A histidine, flanked by aromatic and aliphatic side chains, marked the largely helical binding site on the target, a tetratricopeptide repeat protein from Bacteroidaceae. Its ring offered both a flat surface and a hydrogen-bonding partner to the binder, an antibody Fv.

Target sequence: MPTDYNKAFNYFMKAANEESTESYFCIGNCYLNGLGVEKDEKEAARWFLKAAELGEPDSMFHLAWMYQEGIGVEQNSELSTEYLYKAAEAEWEPAIRIIKGED

Starting design: VH: EVQLVESGGGLVQPGGSLRLSCAASGFYFGYGVTHWVRQAPGKGLEWVGWIQEYFGLTDYADSVKGRFTISADTSKNTAYLQMNSLRAEDTAVYYCARQQYRRFYWGQGTLVTVSS VL: DIQMTQSPSSLSASVGDRVTITCRASQDIDDYLAWYQQKPGKAPKLLIYSADKLQSGVPSRFSGSGSGTDFTLTISSLQPEDFATYYCQQHKRLRLTFGQGTKVEIK

In silico complex, binder last:
């Protein structure tokens, strides 16, 4: 039986081909978690980079963690910090809390 | 520090229903995966289901499919397990586990006893 | 589904012993493997992630190795607080599966 994940992935890929920026983040999550595609952390990072380049703050937050831990990318604390502050500049609440040292 | 607290466990008769909650703190709830995992007395760990909070996507173990429903309220950093048509074999400690990439954080569990 | 088989099911050991537990996956899971310690009445505690990486706050006597289908957890010098049940878990797929557990008991 086909899963709803395959249909969701194909929908997001179609939207990405039509340059929908929300789809880039969604595709990244699909690759990160293996939803409708084989899990691939390098590919997830690539799609998050596309979304972050267009100002998508959820992707910036993902990249901050992925660079901090070396997930799908070579570990890099400077890039991790840059993406965390970029997400906070977009007034994204979780990044603001982390920078302030709050829960 | 990530913290997870399960609640809502208790004694229920077969055929009954119960709703468990998993309240989370110390991380952004909406970008990860929350798992429910149970452990019957004296037995090993059994995966029950997951929710990816951002998409609202879920999946379930065959033993609970059609009877259990996982949902989440990202504004409250809380995931829920709605258990219907409960059976004696559903008796277990129920844990929520938060998957953050390659790491897993667990709550302390809540006991569900299904007995006449 | 990916089946995880642990060996042994139980073992007896003395404080100071080197303990080795193995875990085999029914298919290739790369390094998407975690090891847990569980004491009675407590939640599982993450020891090792990514097959060989030590979780923060876990003593360095714990180590993991392996990739693909065969994995090993090692305790280099067993301490009194290490008597517990140990589980491996794959997350190559979101449908998590666990080994059946290995109970480590005092001799």
């Amino acid at each position: 039986m086909p899963t709803d994940y395959n249909k969701a992935f194909n929908y997001f890929m179609k939207a990405a081909n039509e340059e929908s920026t929300e789809s880039y983040f969604c595709i990244g999550n699909c690759y990160l978690n293996g939803l409708g595609v084989e899990k691939d952390e390098k590919e997830a990072a690539r799609w998050f980079l596309k979304a972050a380049e267009l100002g998508e703050p959820d992707s910036m937050f993902h990249l901050a963690w992925m660079y901090q831990e070396g997930i799908g990318v070579e570990q890099n604390s400077e890039l991790s910090t840059e993406y965390l502050y970029k997400a906070a500049e977009a007034e994204w609440e979780p990044a603001i809390r982390i920078i302030k040292g709050e829960d | 520090e990530v913290q997870l607290v399960e609640s809502g466990g208790g004694l229920v008769q077969p055929g009954g229903s119960l709703r468990l909650s998993c309240a989370a703190s110390g991380f952004y709830f909406g970008y990860g995966v929350t798992h429910w995992v149970r452990q019957a007395p004296g037995k090993g760990l059994e995966w029950v289901g997951w929710i990816q909070e951002y998409f609202g996507l879920t999946d379930y173990a065959d033993s609970v499919k059609g009877r259990f429903t996982i949902s989440a309220d990202t504004s409250k950093n809380t995931a829920y397990l709605q258990m219907n048509s409960l059976r004696a074999e559903d008796t277990a400690v129920y844990y929520c586990a938060r998957q953050q990439y390659r790491r897993f954080y667990w709550g302390q569990g809540t006991l569900v006893t299904v007995s006449s | 589904d990916i089946q995880m088989t642990q060996s042994p099911s139980s073992l007896s050991a003395s404080v100071g012993d080197r303990v080795t537990i193995t875990c085999r996956a029914s298919q290739d899971i790369d390094d998407y493997l975690a090891w847990y310690q569980q004491k009675p009445g407590k939640a599982p505690k993450l020891l090792i992630y990514s097959a060989d990486k030590l979780q923060s706050g876990v003593p360095s006597r714990f180590s993991g190795s392996g990739s693909g289908t065969d994995f090993t957890l090692t305790i280099s010098s067993l301490q009194p607080e290490d008597f517990a049940t140990y589980y491996c878990q794959q997350h190559k797929r979101l449908r998590l599966t666990f080994g059946q557990g290995t109970k480590v008991e005092i001799k």

Residues were numbered sequentially along each chain, without an antibody numbering scheme. All structures were computer models, and the effects on binding were predicted from them rather than measured. Each variant was built on the baseline, the best design up to that point, and compared with it.

## Variant 1

Heavy-chain Y31V and W50L, with light-chain Y32F, were predicted to impair binding severely. Heavy-chain Tyr31 had rested against target His62, heavy-chain Trp50 against target Tyr5 and Leu35, and light-chain Tyr32 against target Lys39 and Glu41. The variant could not be placed reliably, but trading broad rings for smaller aliphatic groups plausibly cost contact surface.

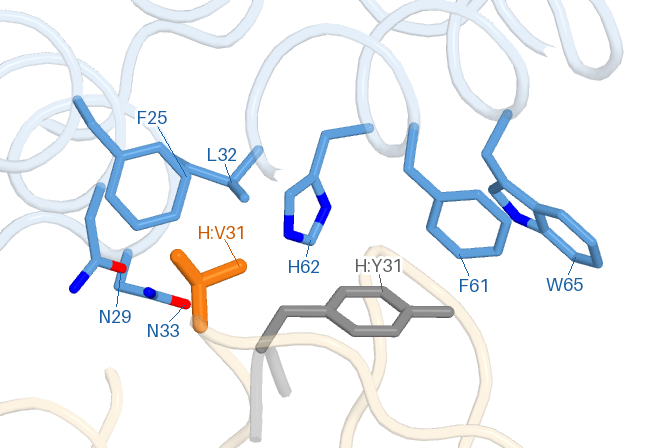
Heavy-chain Y31V, with the old side chain gray, the new one orange and target residues, including Phe25, His62 and Trp65, blue. Only one of the repeated predictions is pictured each time, with dashes for its possible hydrogen bonds; some don't hold up in repeat predictions, and the text doesn't count them.

## Variant 2

With heavy-chain Y31H and Y101S, the Fv was expected to be a weaker binder. Heavy-chain Tyr101 had nestled among target Leu32, His62, Trp65, Met66 and Ile71 while hydrogen-bonding to the histidine. Serine retained a hydroxyl but probably lacked the reach and bulk to do the same, although no dependable structure emerged to show this.

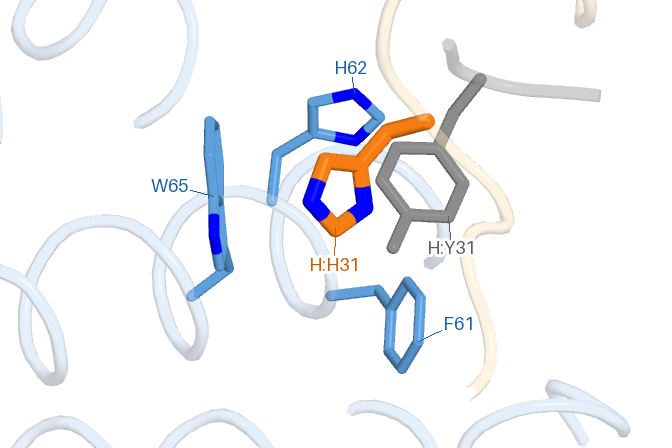
Heavy-chain Y31H beside target Phe61, His62 and Trp65.

## Variant 3

The heavy-chain pair Y101H and R103G underperformed in silico. A smaller, more polar ring replaced the tyrosine, and glycine could not preserve the salt bridge from heavy-chain Arg103 to target Glu69. Either loss could have mattered, and the new binding geometry was uncertain.

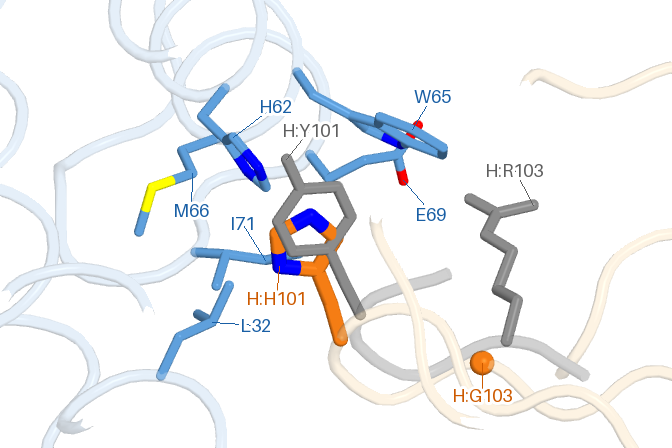
Heavy-chain Y101H and R103G near target His62, Trp65 and Glu69.

## Variant 4

A variant carrying heavy-chain T58H and light-chain L94S was predicted to bind more weakly. Heavy-chain Thr58 had hydrogen-bonded to target Tyr5 through the backbone, which histidine could in principle also do. Light-chain Leu94 had lain against target Asn33 and Leu35, so serine may have given up useful nonpolar contact, though the complex was not modelled with confidence.

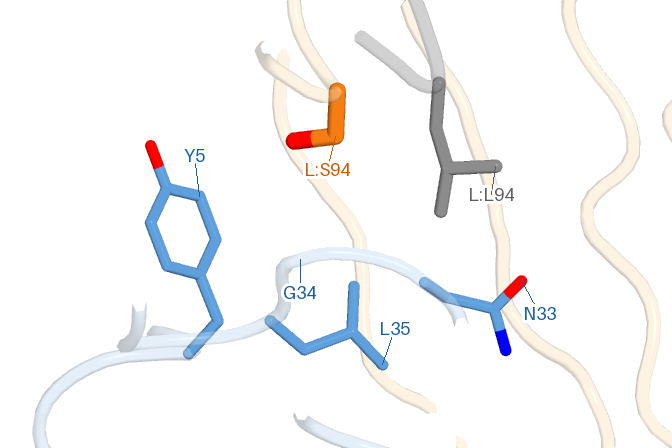
Light-chain L94S with target Tyr5, Asn33 and Leu35.

## Variant 5

Heavy-chain Y101D and R102I were expected to make a much weaker binder. Aspartate brought a charge to a position that had faced a largely hydrophobic pocket, while isoleucine could not replace the salt bridge from heavy-chain Arg102 to target Glu41. Both were plausible penalties, but no reliable pose was found.

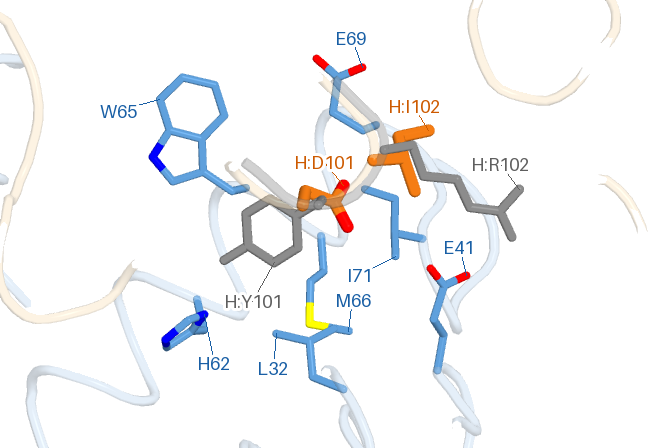
Heavy-chain Y101D and R102I, superimposed on the baseline pose, near target Glu41, His62 and Trp65.

## Variant 6

Combining heavy-chain Y31Q with light-chain Y49K was predicted to impair binding. Glutamine removed the ring beside target His62, and lysine replaced a framework tyrosine that had only grazed target Glu69. The variant's placement was too uncertain to show whether the opposite charges paired. The starting design remained the baseline.

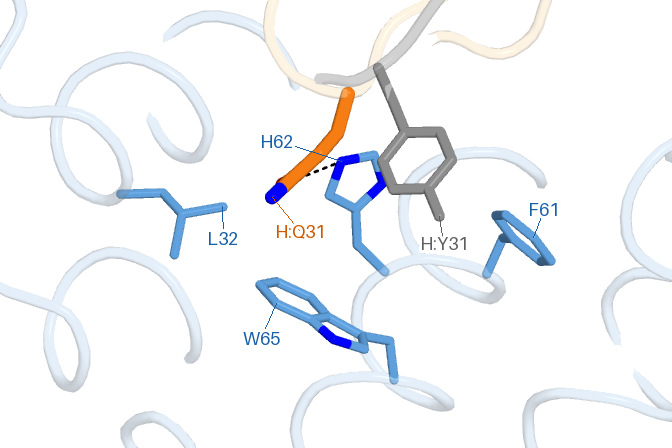
Heavy-chain Y31Q among target Leu32, Phe61, His62 and Trp65.

## Variant 7

Heavy-chain G30S, together with light-chain H91D and R95P, was predicted to improve binding. The direct changes were modest: heavy-chain Ser30 brushed target Trp92, light-chain Asp91 kept the backbone hydrogen bond to target Lys39, and light-chain Pro95, like the arginine before it, made no lasting contact.

Elsewhere, heavy-chain Tyr28 moved from target Trp92 to Trp65, and heavy-chain Phe29 settled against target Phe61 and His62. Heavy-chain Tyr31 left target His62, and heavy-chain Thr58 lost its bond to target Tyr5. Removing glycine and adding proline both restrict a backbone, so altered loop shapes may have been responsible. All three mutations were carried forward.

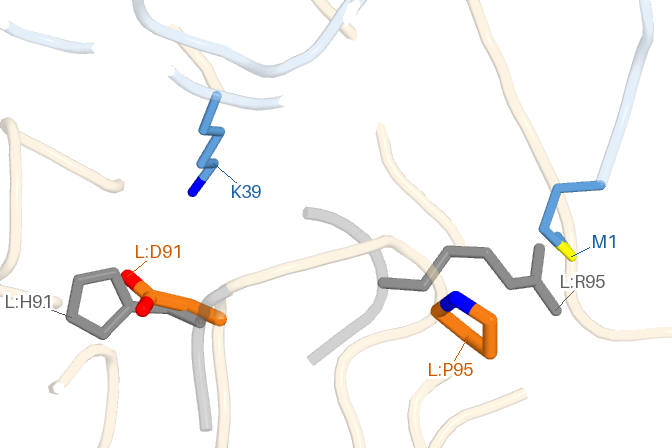
Light-chain H91D and R95P with target Met1 and Lys39.

## Variant 8

Against the new baseline, heavy-chain F55W with light-chain D91E underperformed in silico. Heavy-chain Phe55 had contacted target Phe12, Cys26, Asn29, Cys30 and Leu35, whereas tryptophan retained only Phe12 and Cys26, perhaps because its larger ring fitted awkwardly. The longer light-chain Glu91 added a salt bridge to target Lys39, and heavy-chain Tyr31 reached target Asp58, but these gains did not rescue the variant.

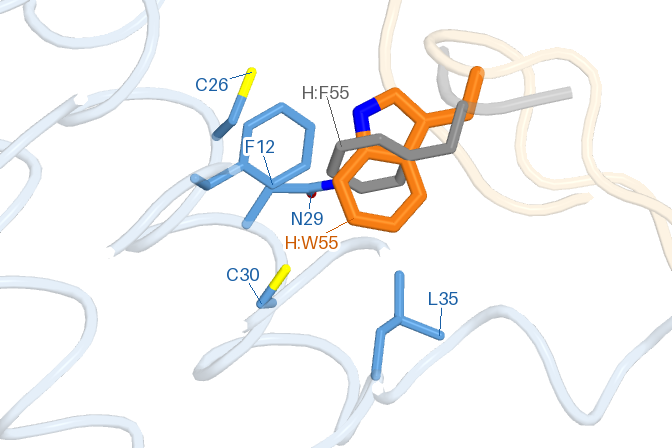
Heavy-chain F55W beside target Phe12, Cys26, Asn29 and Leu35.

## Variant 9

Heavy-chain F55L and Q100E gave an Fv predicted to bind more tightly, and both entered the baseline. Leucine touched just target Phe12 and Cys26, as tryptophan had, so the narrower footprint alone could not explain the previous result. Heavy-chain position 100 had no persistent target contact before or after. A compact side chain may have fitted position 55 more easily, but the contacts did not account for the gain.

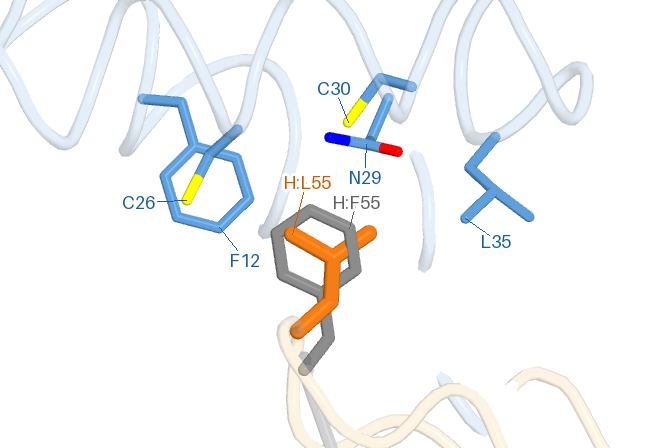
Heavy-chain F55L near target Phe12, Cys26, Asn29 and Leu35.

## Variant 10

Light-chain D30N and R93S were predicted to leave binding essentially unchanged, and the baseline stood. Light-chain position 30 engaged the target in neither form. Serine gave up the salt bridge from light-chain Arg93 to target Glu38, suggesting that this pair contributed little, as is common when water competes for charged groups.

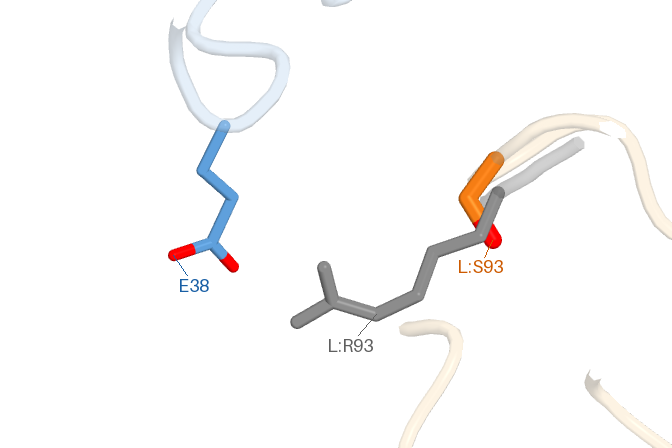
Light-chain R93S and target Glu38.

## Variant 11

Paired with heavy-chain V33I, light-chain R93S outperformed the baseline in silico. The bridge to target Glu38 disappeared again, but isoleucine, one carbon larger than valine, made a new contact with target Asn33. Given the preceding neutral result, this extra reach was the likelier source of the gain. Both mutations were kept.

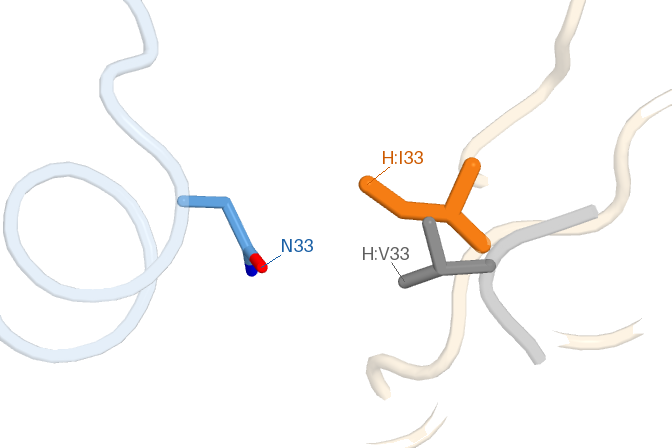
Heavy-chain V33I next to target Asn33.

## Variant 12

Heavy-chain F29M and L55D were predicted to impair binding greatly. Heavy-chain Phe29 had spanned target Phe61, His62 and Trp65, whereas methionine met only the histidine. Aspartate lost the leucine's contacts with target Phe12 and Cys26, a nonpolar patch probably ill suited to a carboxylate. A hydrogen bond from heavy-chain Asp59 to target Tyr5 also disappeared.

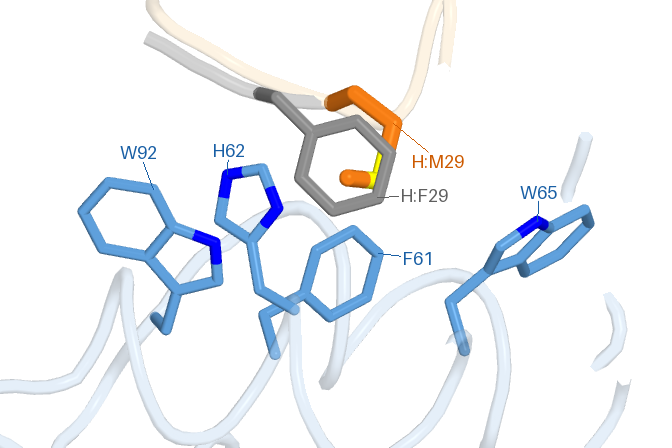
Heavy-chain F29M among target Phe61, His62, Trp65 and Trp92.

## Variant 13

The Fv with heavy-chain F29W and light-chain K92L was expected to be a weaker binder. Tryptophan stayed against target Phe61 and His62 but lost Trp65, while leucine made fuller contact with target Lys39 than the lysine had. Aromatic character alone seemed insufficient at heavy-chain position 29, where ring shape probably mattered too.

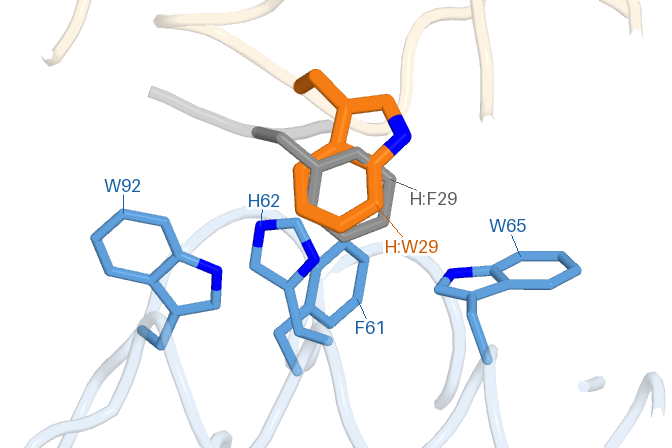
Heavy-chain F29W with target Phe61, His62, Trp65 and Trp92.

## Variant 14

Heavy-chain Y31F and W50E, with light-chain Y49I, were expected to yield a stronger binder and formed the next baseline. Heavy-chain Tyr31 had by now been leaning on target Phe25, and phenylalanine extended that contact to target Cys26, Asn29 and Leu35. Shedding the hydroxyl may have let the ring settle there without burying a polar group.

Heavy-chain Glu50 preserved the hydrogen bond to target Tyr5 but lost the tryptophan's packing against target Tyr5 and Leu35, while heavy-chain Gln52 came to lie against that tyrosine. Light-chain Ile49 gave up a faint contact with target Glu69. Heavy-chain Tyr28, Leu55 and Asp59 also parted from target Ile98, Cys26 and Tyr5, respectively.

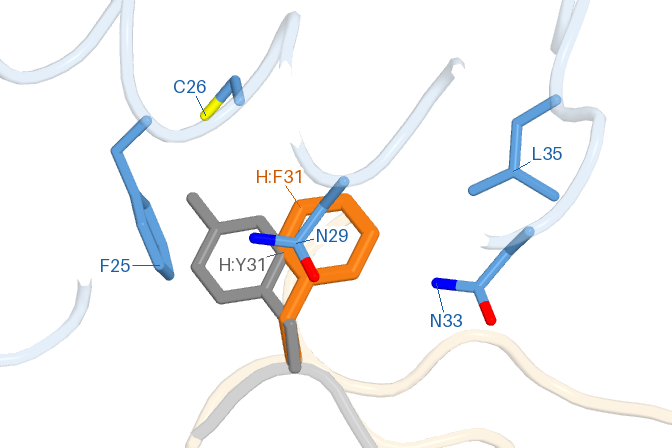
Heavy-chain Y31F beside target Phe25, Cys26, Asn29 and Leu35.

## Variant 15

With heavy-chain F29S and the reversion F31Y, the design was predicted to bind far more weakly. Serine abandoned target Phe61, His62 and Trp65. The restored tyrosine kept target Phe25 but turned from Cys26, Asn29 and Leu35 toward Asp58, His62 and Trp92. It hydrogen-bonded to the aspartate, consistent with a hydroxyl needing a polar partner.

Heavy-chain Ser30 and Tyr28 lost their respective hydrogen bonds to target Asp58 and Asp103. New contacts with target Tyr5 and Leu35 evidently did not compensate.

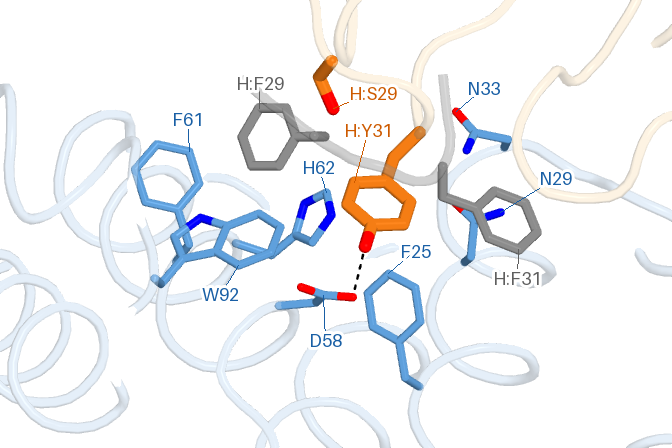
Heavy-chain F31Y and F29S near target Phe25, Asp58, Phe61 and His62.

## Variant 16

Heavy-chain F29T and I33L underperformed in silico. Threonine held target His62 but not Phe61 or Trp65, whereas leucine maintained the contact with target Asn33, making the missing ring the likelier cause. Heavy-chain Tyr28 also lost target Phe61 and Asp103, although heavy-chain Phe31 gained contact with target His62 and a backbone hydrogen bond to target Asn33.

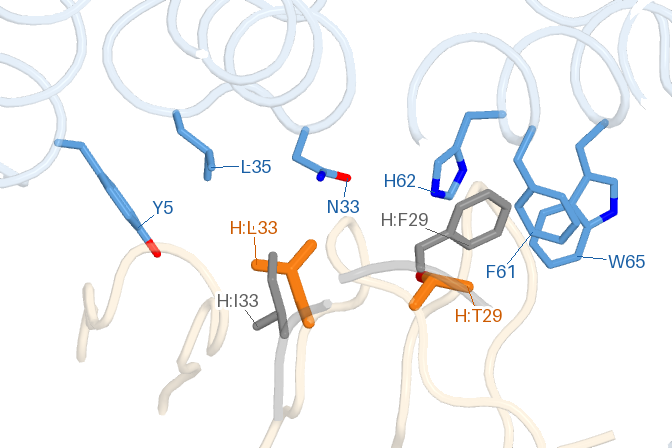
Heavy-chain F29T and I33L with target Asn33, Phe61, His62 and Trp65.

## The final design

Variant 14 was the best overall, with a confidently modelled interface, and was predicted to bind far more tightly than the starting design. It carried heavy-chain G30S, Y31F, V33I, W50E, F55L and Q100E, and light-chain Y49I, H91D, R93S and R95P.

Final sequence: VH: EVQLVESGGGLVQPGGSLRLSCAASGFYFSFGITHWVRQAPGKGLEWVGEIQEYLGLTDYADSVKGRFTISADTSKNTAYLQMNSLRAEDTAVYYCARQEYRRFYWGQGTLVTVSS VL: DIQMTQSPSSLSASVGDRVTITCRASQDIDDYLAWYQQKPGKAPKLLIISADKLQSGVPSRFSGSGSGTDFTLTISSLQPEDFATYYCQQDKSLPLTFGQGTKVEIK

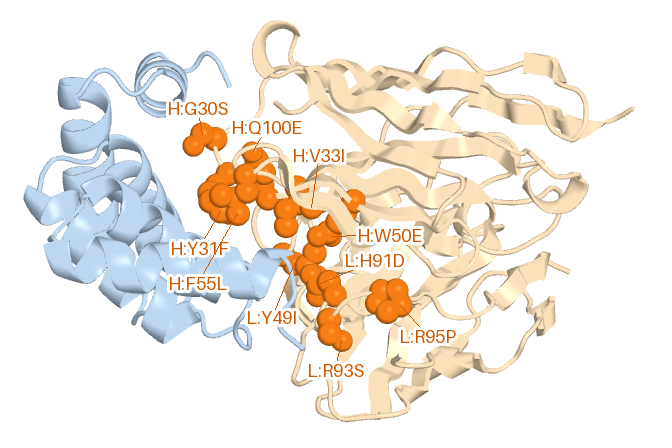
The final complex, with the target pale blue, the binder pale orange and side chains that differ from the start as orange spheres.

Because mutations came in groups, preferences at single positions remained inferences. The predictions favored an interface carried by heavy-chain rings: Phe29 against target Phe61, His62 and Trp65, Phe31 against target Phe25, Cys26, Asn29 and Leu35, and Tyr101 in the pocket around target His62. Medium-sized aliphatic groups suited heavy-chain positions 33 and 55, with isoleucine at target Asn33 and leucine at target Phe12.

Polar contacts surrounded this core. Heavy-chain Tyr28, Ser30 and Glu50 hydrogen-bonded to target Asp103, Asp58 and Tyr5, respectively, heavy-chain Arg102 and Arg103 paired with target Glu41 and Glu69, and light-chain Tyr32 and Asp91 held target Lys39. The salt bridge to target Glu38 appeared dispensable. On the heavy chain, the predictions disfavored variants that replaced Phe29, Tyr101 or the adjoining arginines, put small or polar side chains at position 31, or placed aspartate or tryptophan at position 55.